# Changing a minibinder against a HigA antitoxin

The target is a bacterial addiction module antidote protein of the HigA family, the antitoxin of a toxin–antitoxin pair.

Target sequence: MTTQMFDPPHPGEIIKELCLDPLGLSVTEAAEALGVSRKTLSSILNGRAGISPEMAIRLSKAFDTTPESWMNQQAQYDLWQAQQVAGSIKVKRLYAA

The binding site combines the target's N-terminal loop, a helical stretch from Glu13 to Pro22, and the loop and helix around Thr66 and Ser69. The binder, 74 residues long, faces it mainly with three β-strands.

Starting binder sequence: MYYVEMIALIKGEPVDLADAEAESLEEAFEIIEDAMKRTLGVEGVRSMVRILDKDGEVKEAKEFLEILKKKYGQ

Folding the sequences together gives this model.
């Protein structure tokens, strides 16, 4: 059974608190190591952008994680956000109608 | 009502250590401490914590985690 966390943090918060802060990395240093612009990384850390599959791979190489873990965290966040407005999503039922 | 959330990086993997409801802040702190104890003996564990109430994040959660890190030598 998939467990859904209540109001999960944006993956950028996880990156900052669990990857960057423990290593004392600035946004500039982390962006350089990840091979992305500071603007790109800052957008993720501030919650303005999500983690792409390519970024998940970059993070996994830099921090010795798996890309799947980052994609899962992003998916949990996205699903929670969508569920907060699920009542406005209009969909025609196609089975058992 | 409080929502207690704790995420750790264990052997390079983000893991949900706590995802629970608490009826008091004292219970929330117990949930966090119990979760921290389950990682004792695992090398290199790093954790973040949130306690959420109707008004948002409860600041004491992070302070408590730092106390626990000192208490257990993390």
């Amino acid at each position: 059974m998939t467990t859904q966390m209540f109001d999960p943090p944006h993956p950028g918060e996880i990156i900052k608190e669990l990857c960057l802060d423990p290593l004392g990395l600035s946004v500039t240093e982390a962006a350089e190591a990840l091979g992305v612009s500071r603007k790109t990384l800052s957008s993720i850390l501030n919650g303005r952008a999500g983690i792409s599959p390519e970024m998940a791979i970059r993070l996994s190489k830099a921090f010795d994680t798996t890309p799947e873990s980052w994609m899962n965290q992003q998916a949990q966040y996205d699903l929670w956000q969508a569920q907060q407005v699920a009542g406005s999503i209009k969909v025609k039922r196609l089975y058992a109608a | 009502m409080y929502y207690v959330e704790m995420i750790a990086l264990i052997k390079g993997e983000p893991v949900d250590l706590a995802d629970a409801e608490a009826e008091s802040l004292e219970e929330a702190f117990e949930i966090i401490e119990d979760a921290m104890k389950r990682t004792l003996g695992v090398e290199g564990v790093r954790s973040m914590v949130r306690i959420l109430d109707k008004d948002g994040e409860v600041k004491e959660a992070k302070e408590f985690l730092e106390i626990l890190k000192k208490k257990y030598g993390q």

Each step makes one change to the template, the best design so far, and is judged against it. All structures and all shifts in binding come from computation, and no experiment has confirmed them.

## Step 1: R50Q

What happens when Arg50, on the binder's third strand, becomes glutamine?

Prediction: Affinity is lower. Arg50 donates a hydrogen bond to the backbone of target Asp7 and rests against target Pro9. With glutamine, the complex cannot be modelled reliably. Glutamine can also donate hydrogen bonds, but it is shorter and uncharged, so it may be unable to take over. The starting design remains the template.

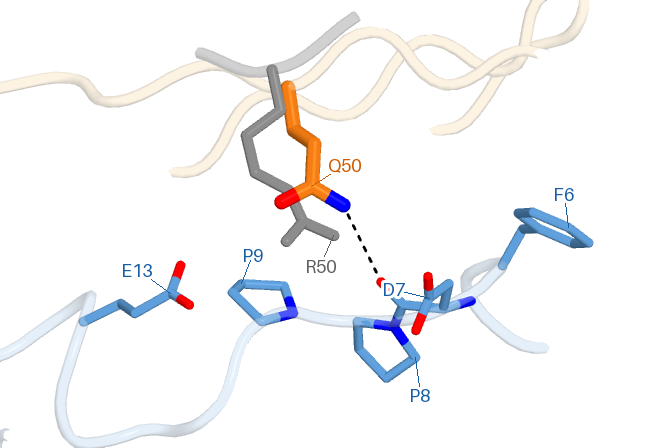
R50Q near target Asp7 and Pro9, with the old side chain in gray, the new one in orange and target residues in blue. Throughout, dashed lines are the polar contacts of just the one model drawn; the text follows the consensus of the predictions, so the two can differ.

## Step 2: E13M

Can methionine stand in for Glu13 on the binder's second strand?

Prediction: Affinity falls. The glutamate lies against target Thr66 and hydrogen-bonds to both Thr66 and Ser69. Methionine offers similar length without the carboxylate, and the binder's placement becomes uncertain. The polar links plausibly help position this edge of the starting design.

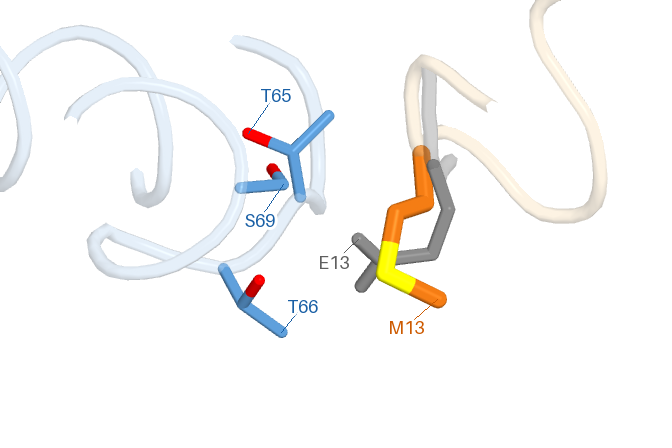
E13M beside target Thr65, Thr66 and Ser69.

## Step 3: E13I

How does isoleucine fare at the same position?

Prediction: Here too, affinity is lower. Isoleucine generally suits strands, but its side chain cannot hydrogen-bond to target Thr66 or Ser69, and no dependable binding arrangement emerges. Two differently shaped nonpolar residues giving the same result suggests that this template benefits from polarity here. Glu13 stays.

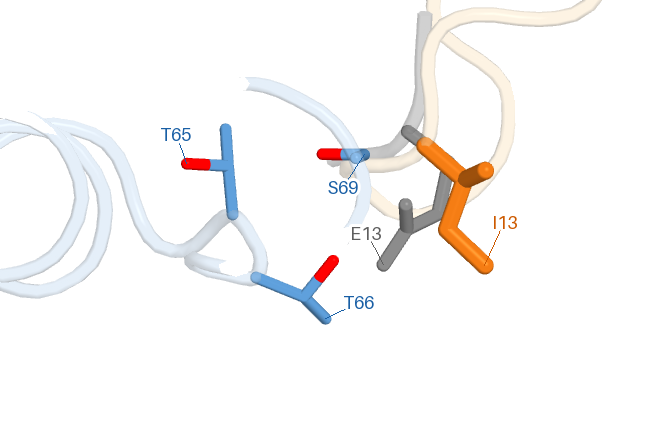
E13I with target Thr65, Thr66 and Ser69.

## Step 4: R46I

What follows from replacing Arg46, on the binder's third strand, with isoleucine?

Prediction: Affinity is about the same. Arginine hydrogen-bonds to the backbone of target Leu18 and touches Pro22. Isoleucine gives up the bond but makes nonpolar contact with both residues, while binder Glu13 stops resting against target Thr66. The gains and losses may cancel, and the change is not kept.

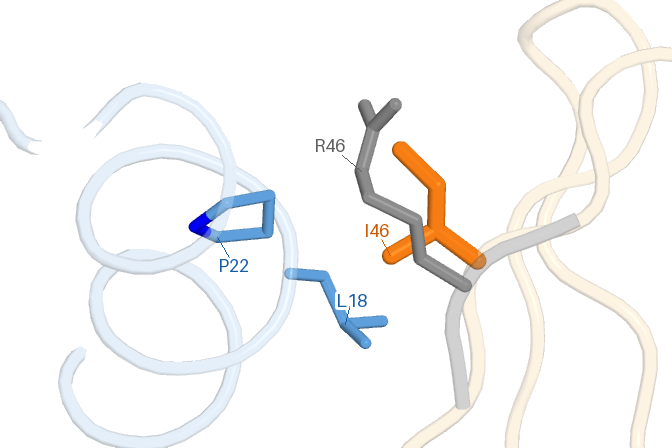
R46I next to target Leu18 and Pro22.

## Step 5: Y3L

On the binder's first strand, what does leucine do in place of Tyr3?

Prediction: It lowers affinity. Tyr3 sets its ring against target Phe6, whereas the leucine variant has no trustworthy modelled position on the target. Leucine is hydrophobic but lacks a flat aromatic face, which may be what Phe6 prefers. The template keeps tyrosine.

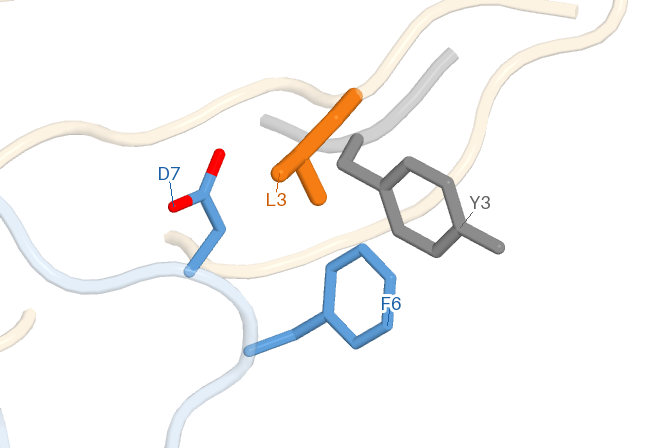
Y3L near target Phe6 and Asp7.

## Step 6: D19N

What if Asp19, on the binder's second strand, becomes asparagine?

Prediction: Affinity is higher. Both residues lie against target Met5, but asparagine adds a hydrogen bond to the backbone of target Thr3. Its amide can donate to a backbone carbonyl, which a charged aspartate cannot. That bond, perhaps with the removal of charge beside methionine, probably explains the gain. The Asn19 design becomes the template.

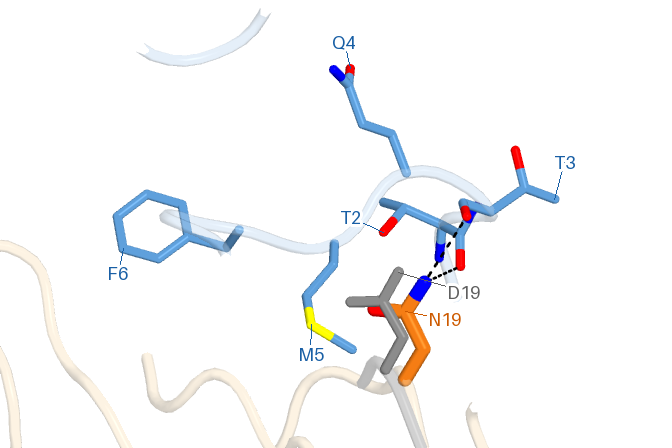
D19N alongside target Thr3, Gln4 and Met5.

## Step 7: N19T

How does threonine compare with the binder's new Asn19?

Prediction: Affinity is far lower. The model no longer places the binder with any certainty, leaving the contacts with target Thr3 and Met5 unsupported. Threonine has a hydrogen-bond donor, but branches close to the backbone. Since aspartate also fares better, shape probably matters as well as bonding. Asn19 is retained.

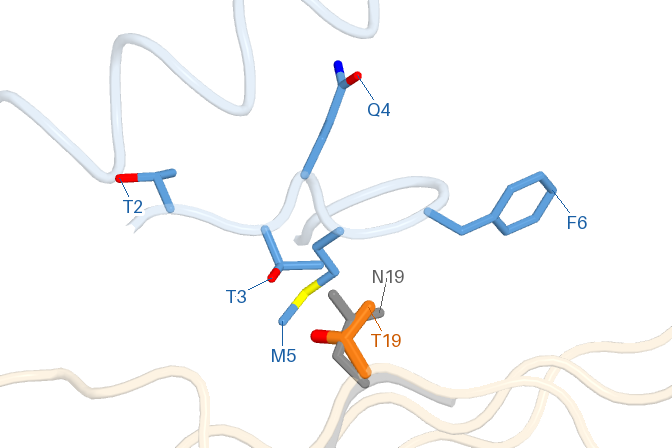
N19T facing target Thr3, Gln4 and Met5.

## Step 8: P14F

What is the effect of exchanging Pro14, on the binder's second strand, for phenylalanine?

Prediction: Affinity is far higher. Proline touches only target Ser69, while phenylalanine also reaches Ile14, Leu18, Trp70 and Gln73. Its ring appears to fill a largely hydrophobic pocket between the target's helices.

The binder's neighboring residues adjust. Ile7 leaves target Ile14, Leu9 moves from target Leu18 to Thr65, and Glu13 loses its hydrogen bond to the Thr66 backbone. Burying the ring seems to outweigh these losses, and Phe14 joins the template.

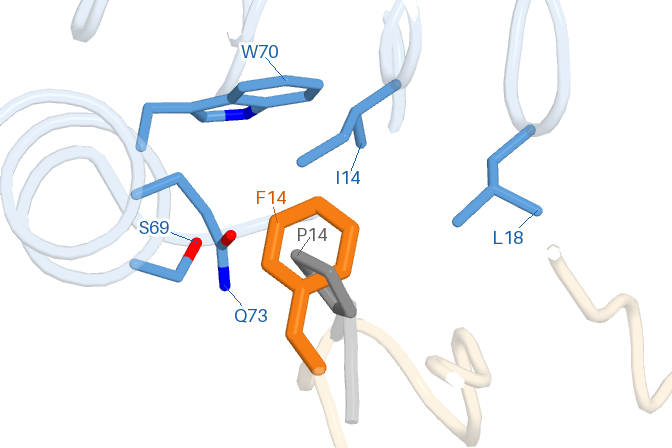
P14F among target Ile14, Leu18, Ser69, Trp70 and Gln73.

## Step 9: E5I

Does isoleucine in place of Glu5, on the binder's first strand, alter binding?

Prediction: Affinity hardly moves. Glutamate touches target Met5 and hydrogen-bonds to the Phe6 backbone; isoleucine makes nonpolar contact with both instead. Binder Asp16 and Asn19 gain contact with Met5, and Asn19 switches its backbone partner from target Thr3 to Gln4. Binder Arg50, however, lets go of target Asp7 and Pro9. The trade looks even, so Glu5 stays.

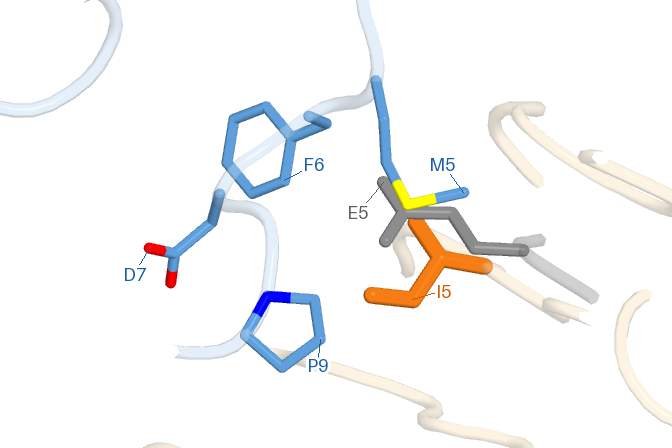
E5I near target Met5, Phe6, Asp7 and Pro9.

## Step 10: F14W

What does tryptophan do at binder position 14?

Prediction: Affinity drops sharply. Like phenylalanine, it meets target Ile14, Ser69, Trp70 and Gln73, but it misses Leu18. Binder Asn19 picks up a bond to the target's Gln4 backbone. The larger ring may sit poorly in the pocket, although the contacts alone hardly explain so large a drop. Phe14 remains.

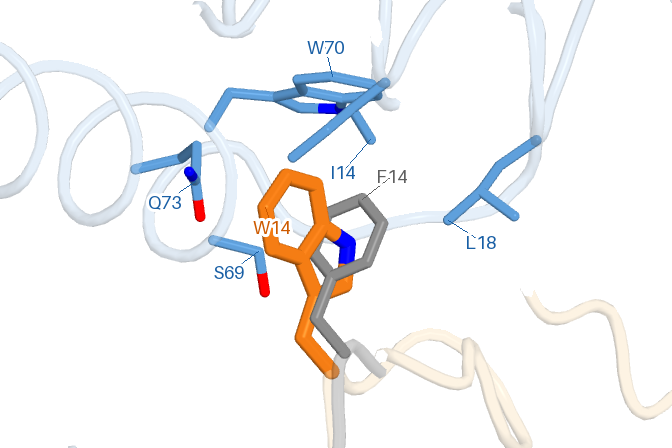
F14W with target Ile14, Leu18, Ser69, Trp70 and Gln73.

## Step 11: E13K

What comes of reversing the charge of binder Glu13 with lysine?

Prediction: Affinity is essentially unchanged. In this template, glutamate only grazes target Thr66, and lysine is similarly marginal beside Ser69. Binder Gly12 gains a backbone-to-backbone hydrogen bond with Thr66. Position 13 seems less involved than in steps 2 and 3, perhaps because Phe14 now anchors this edge. The template is unaltered.

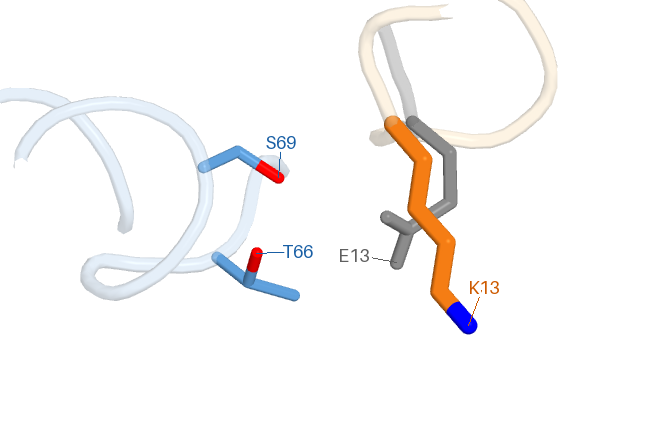
E13K beside target Thr66 and Ser69.

## Step 12: R50V

How does the binder respond to valine at position 50?

Prediction: Its affinity is lower. Arginine reaches target Pro9 and the Asp7 backbone, while the short valine holds no lasting contact with the target. Together with step 1, this suggests a preference for a long, positive side chain. The bond may not be the whole reason, since step 9 loses it at no net cost. Arg50 stays.

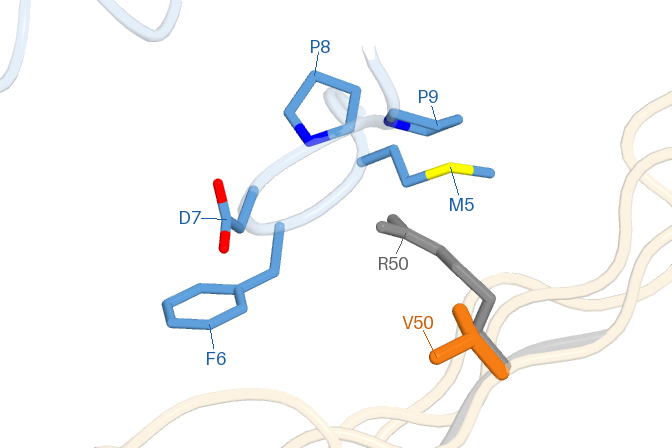
R50V opposite target Asp7, Pro8 and Pro9.

## Step 13: Y3F

What happens when binder Tyr3 loses its hydroxyl and becomes phenylalanine?

Prediction: Affinity stays level. Either ring rests against target Phe6, so the hydroxyl appears to add little. This fits the idea that leucine in step 5 lacks the necessary shape. With nothing gained, the template keeps Tyr3.

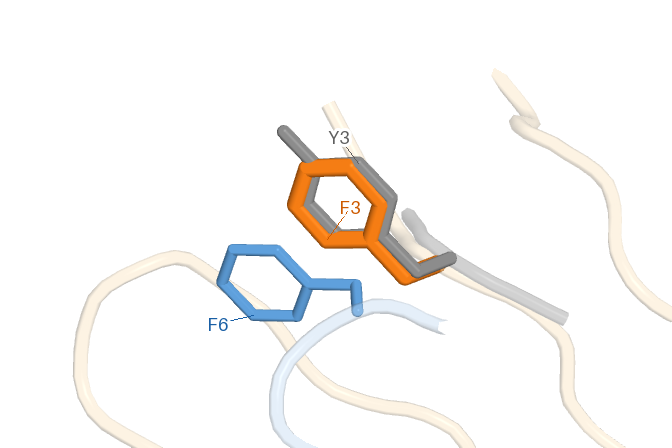
Y3F against target Phe6.

## Step 14: L9D

What if Leu9, on the binder's first strand, becomes aspartate?

Prediction: Affinity is much the same. Leucine contacts target Thr65, while aspartate only brushes Thr65 and Leu18, and binder Met48 loses touch with Leu18. In return, binder Gly12 forms a backbone bond with target Thr66, and Phe14 gains contact with Thr65 and a bond from its backbone to Ser69. These adjustments may compensate. The change is not adopted.

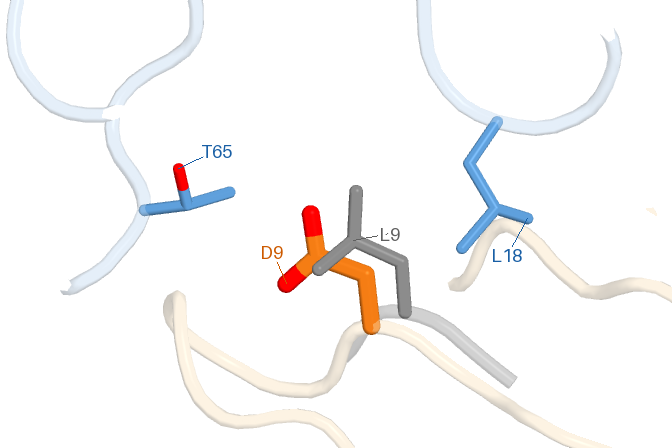
L9D near target Leu18 and Thr65.

## Step 15: R46D

How does a negative aspartate compare with the binder's positive Arg46?

Prediction: Affinity rises. Both residues touch target Pro22, so the direct contact explains little. The difference appears on the binder's second helix, where Lys62 regains a salt bridge with target Glu17, a pairing also seen in the starting design. The altered charge may help position that lysine, but the link is uncertain. Asp46 enters the template.

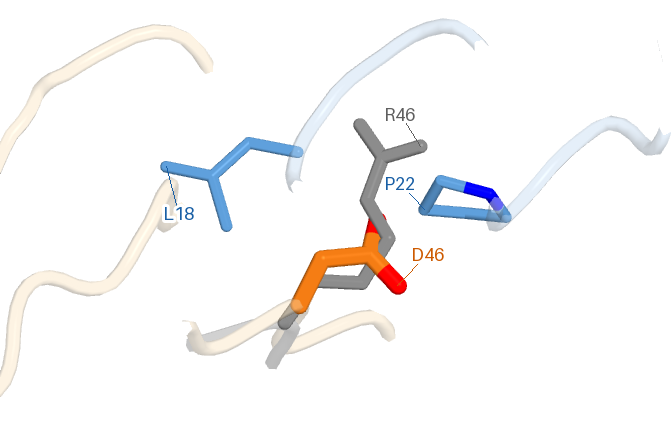
R46D next to target Leu18 and Pro22.

## Step 16: Y3H

What does histidine do in place of binder Tyr3?

Prediction: Affinity shows no clear shift. The smaller, more polar ring still lies against target Phe6. Binder Asp16 gains contact with target Met5, while Glu5 loses its bond to the Phe6 backbone. A flat ring again seems sufficient, and Tyr3 is retained.

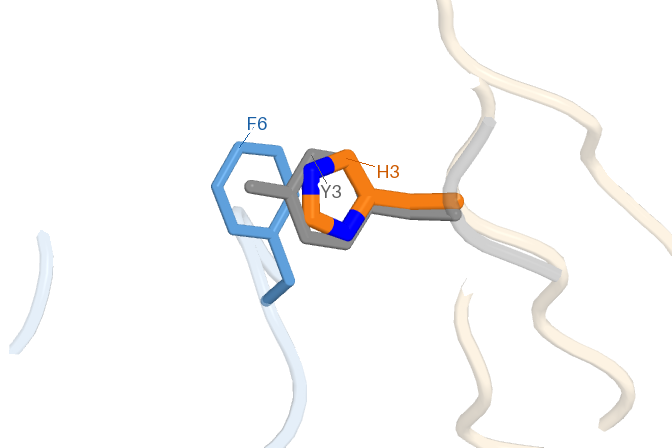
Y3H against target Phe6.

## Step 17: Y3F

With Asp46 now in the binder, how does phenylalanine fare at position 3?

Prediction: Affinity is again about equal to the template's. Phenylalanine preserves tyrosine's contact with target Phe6, as in step 13, so the hydroxyl looks dispensable in both backgrounds. The change is not carried forward.

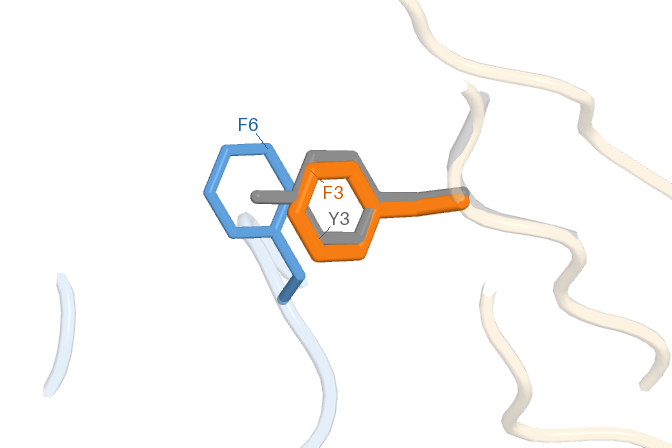
Y3F beside target Phe6 in the template containing Asp46.

## The resulting design

The best design is the template from step 15, carrying D19N, P14F and R46D. Its predicted affinity is far higher than that of the starting binder, and its interface is modelled with confidence.

Final binder sequence: MYYVEMIALIKGEFVDLANAEAESLEEAFEIIEDAMKRTLGVEGVDSMVRILDKDGEVKEAKEFLEILKKKYGQ

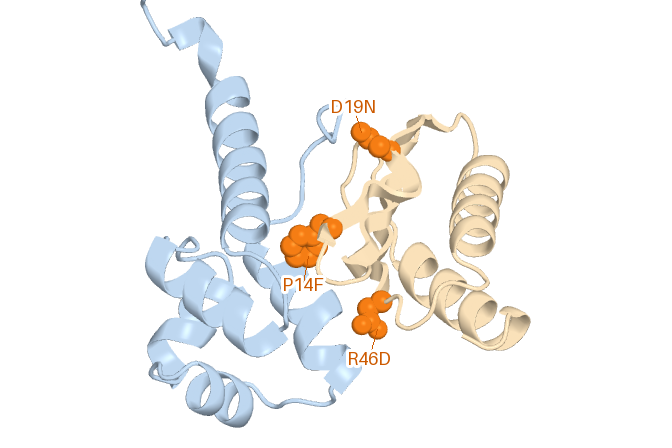
The whole final complex, with the target in pale blue, the binder in pale orange and the side chains that differ from the start as orange spheres.

## What this target wants from a binder

Above all, the predictions favor phenylalanine at binder position 14, set among target Ile14, Leu18, Ser69, Trp70 and Gln73. Both proline and the bulkier tryptophan give far lower predicted affinity.

Along the target's N-terminal loop, they favor side chains that bond to the backbone: Asn19 to target Thr3, and Arg50 to target Asp7. Binder position 3 suits an aromatic ring against target Phe6, whether tyrosine, phenylalanine or histidine.

Beside target Pro22, aspartate is favored over arginine at binder position 46, for reasons that remain unclear. Binder Lys62 pairs with target Glu13 and Glu17 in the final model, while binder Ile7, Met48 and Leu52 supply nonpolar contacts, with Met48 spanning target Pro9 to Leu18. These positions are never varied, so their roles rest on the structure alone. Binder positions 5 and 9 each tolerate the one alternative tried, and position 13 accepts either charge once Phe14 is present.

The predictions argue against leucine at binder position 3, tryptophan at 14, aspartate and especially threonine at 19, and glutamine or valine at 50. Methionine and isoleucine at 13 are also disfavored, at least in the starting design.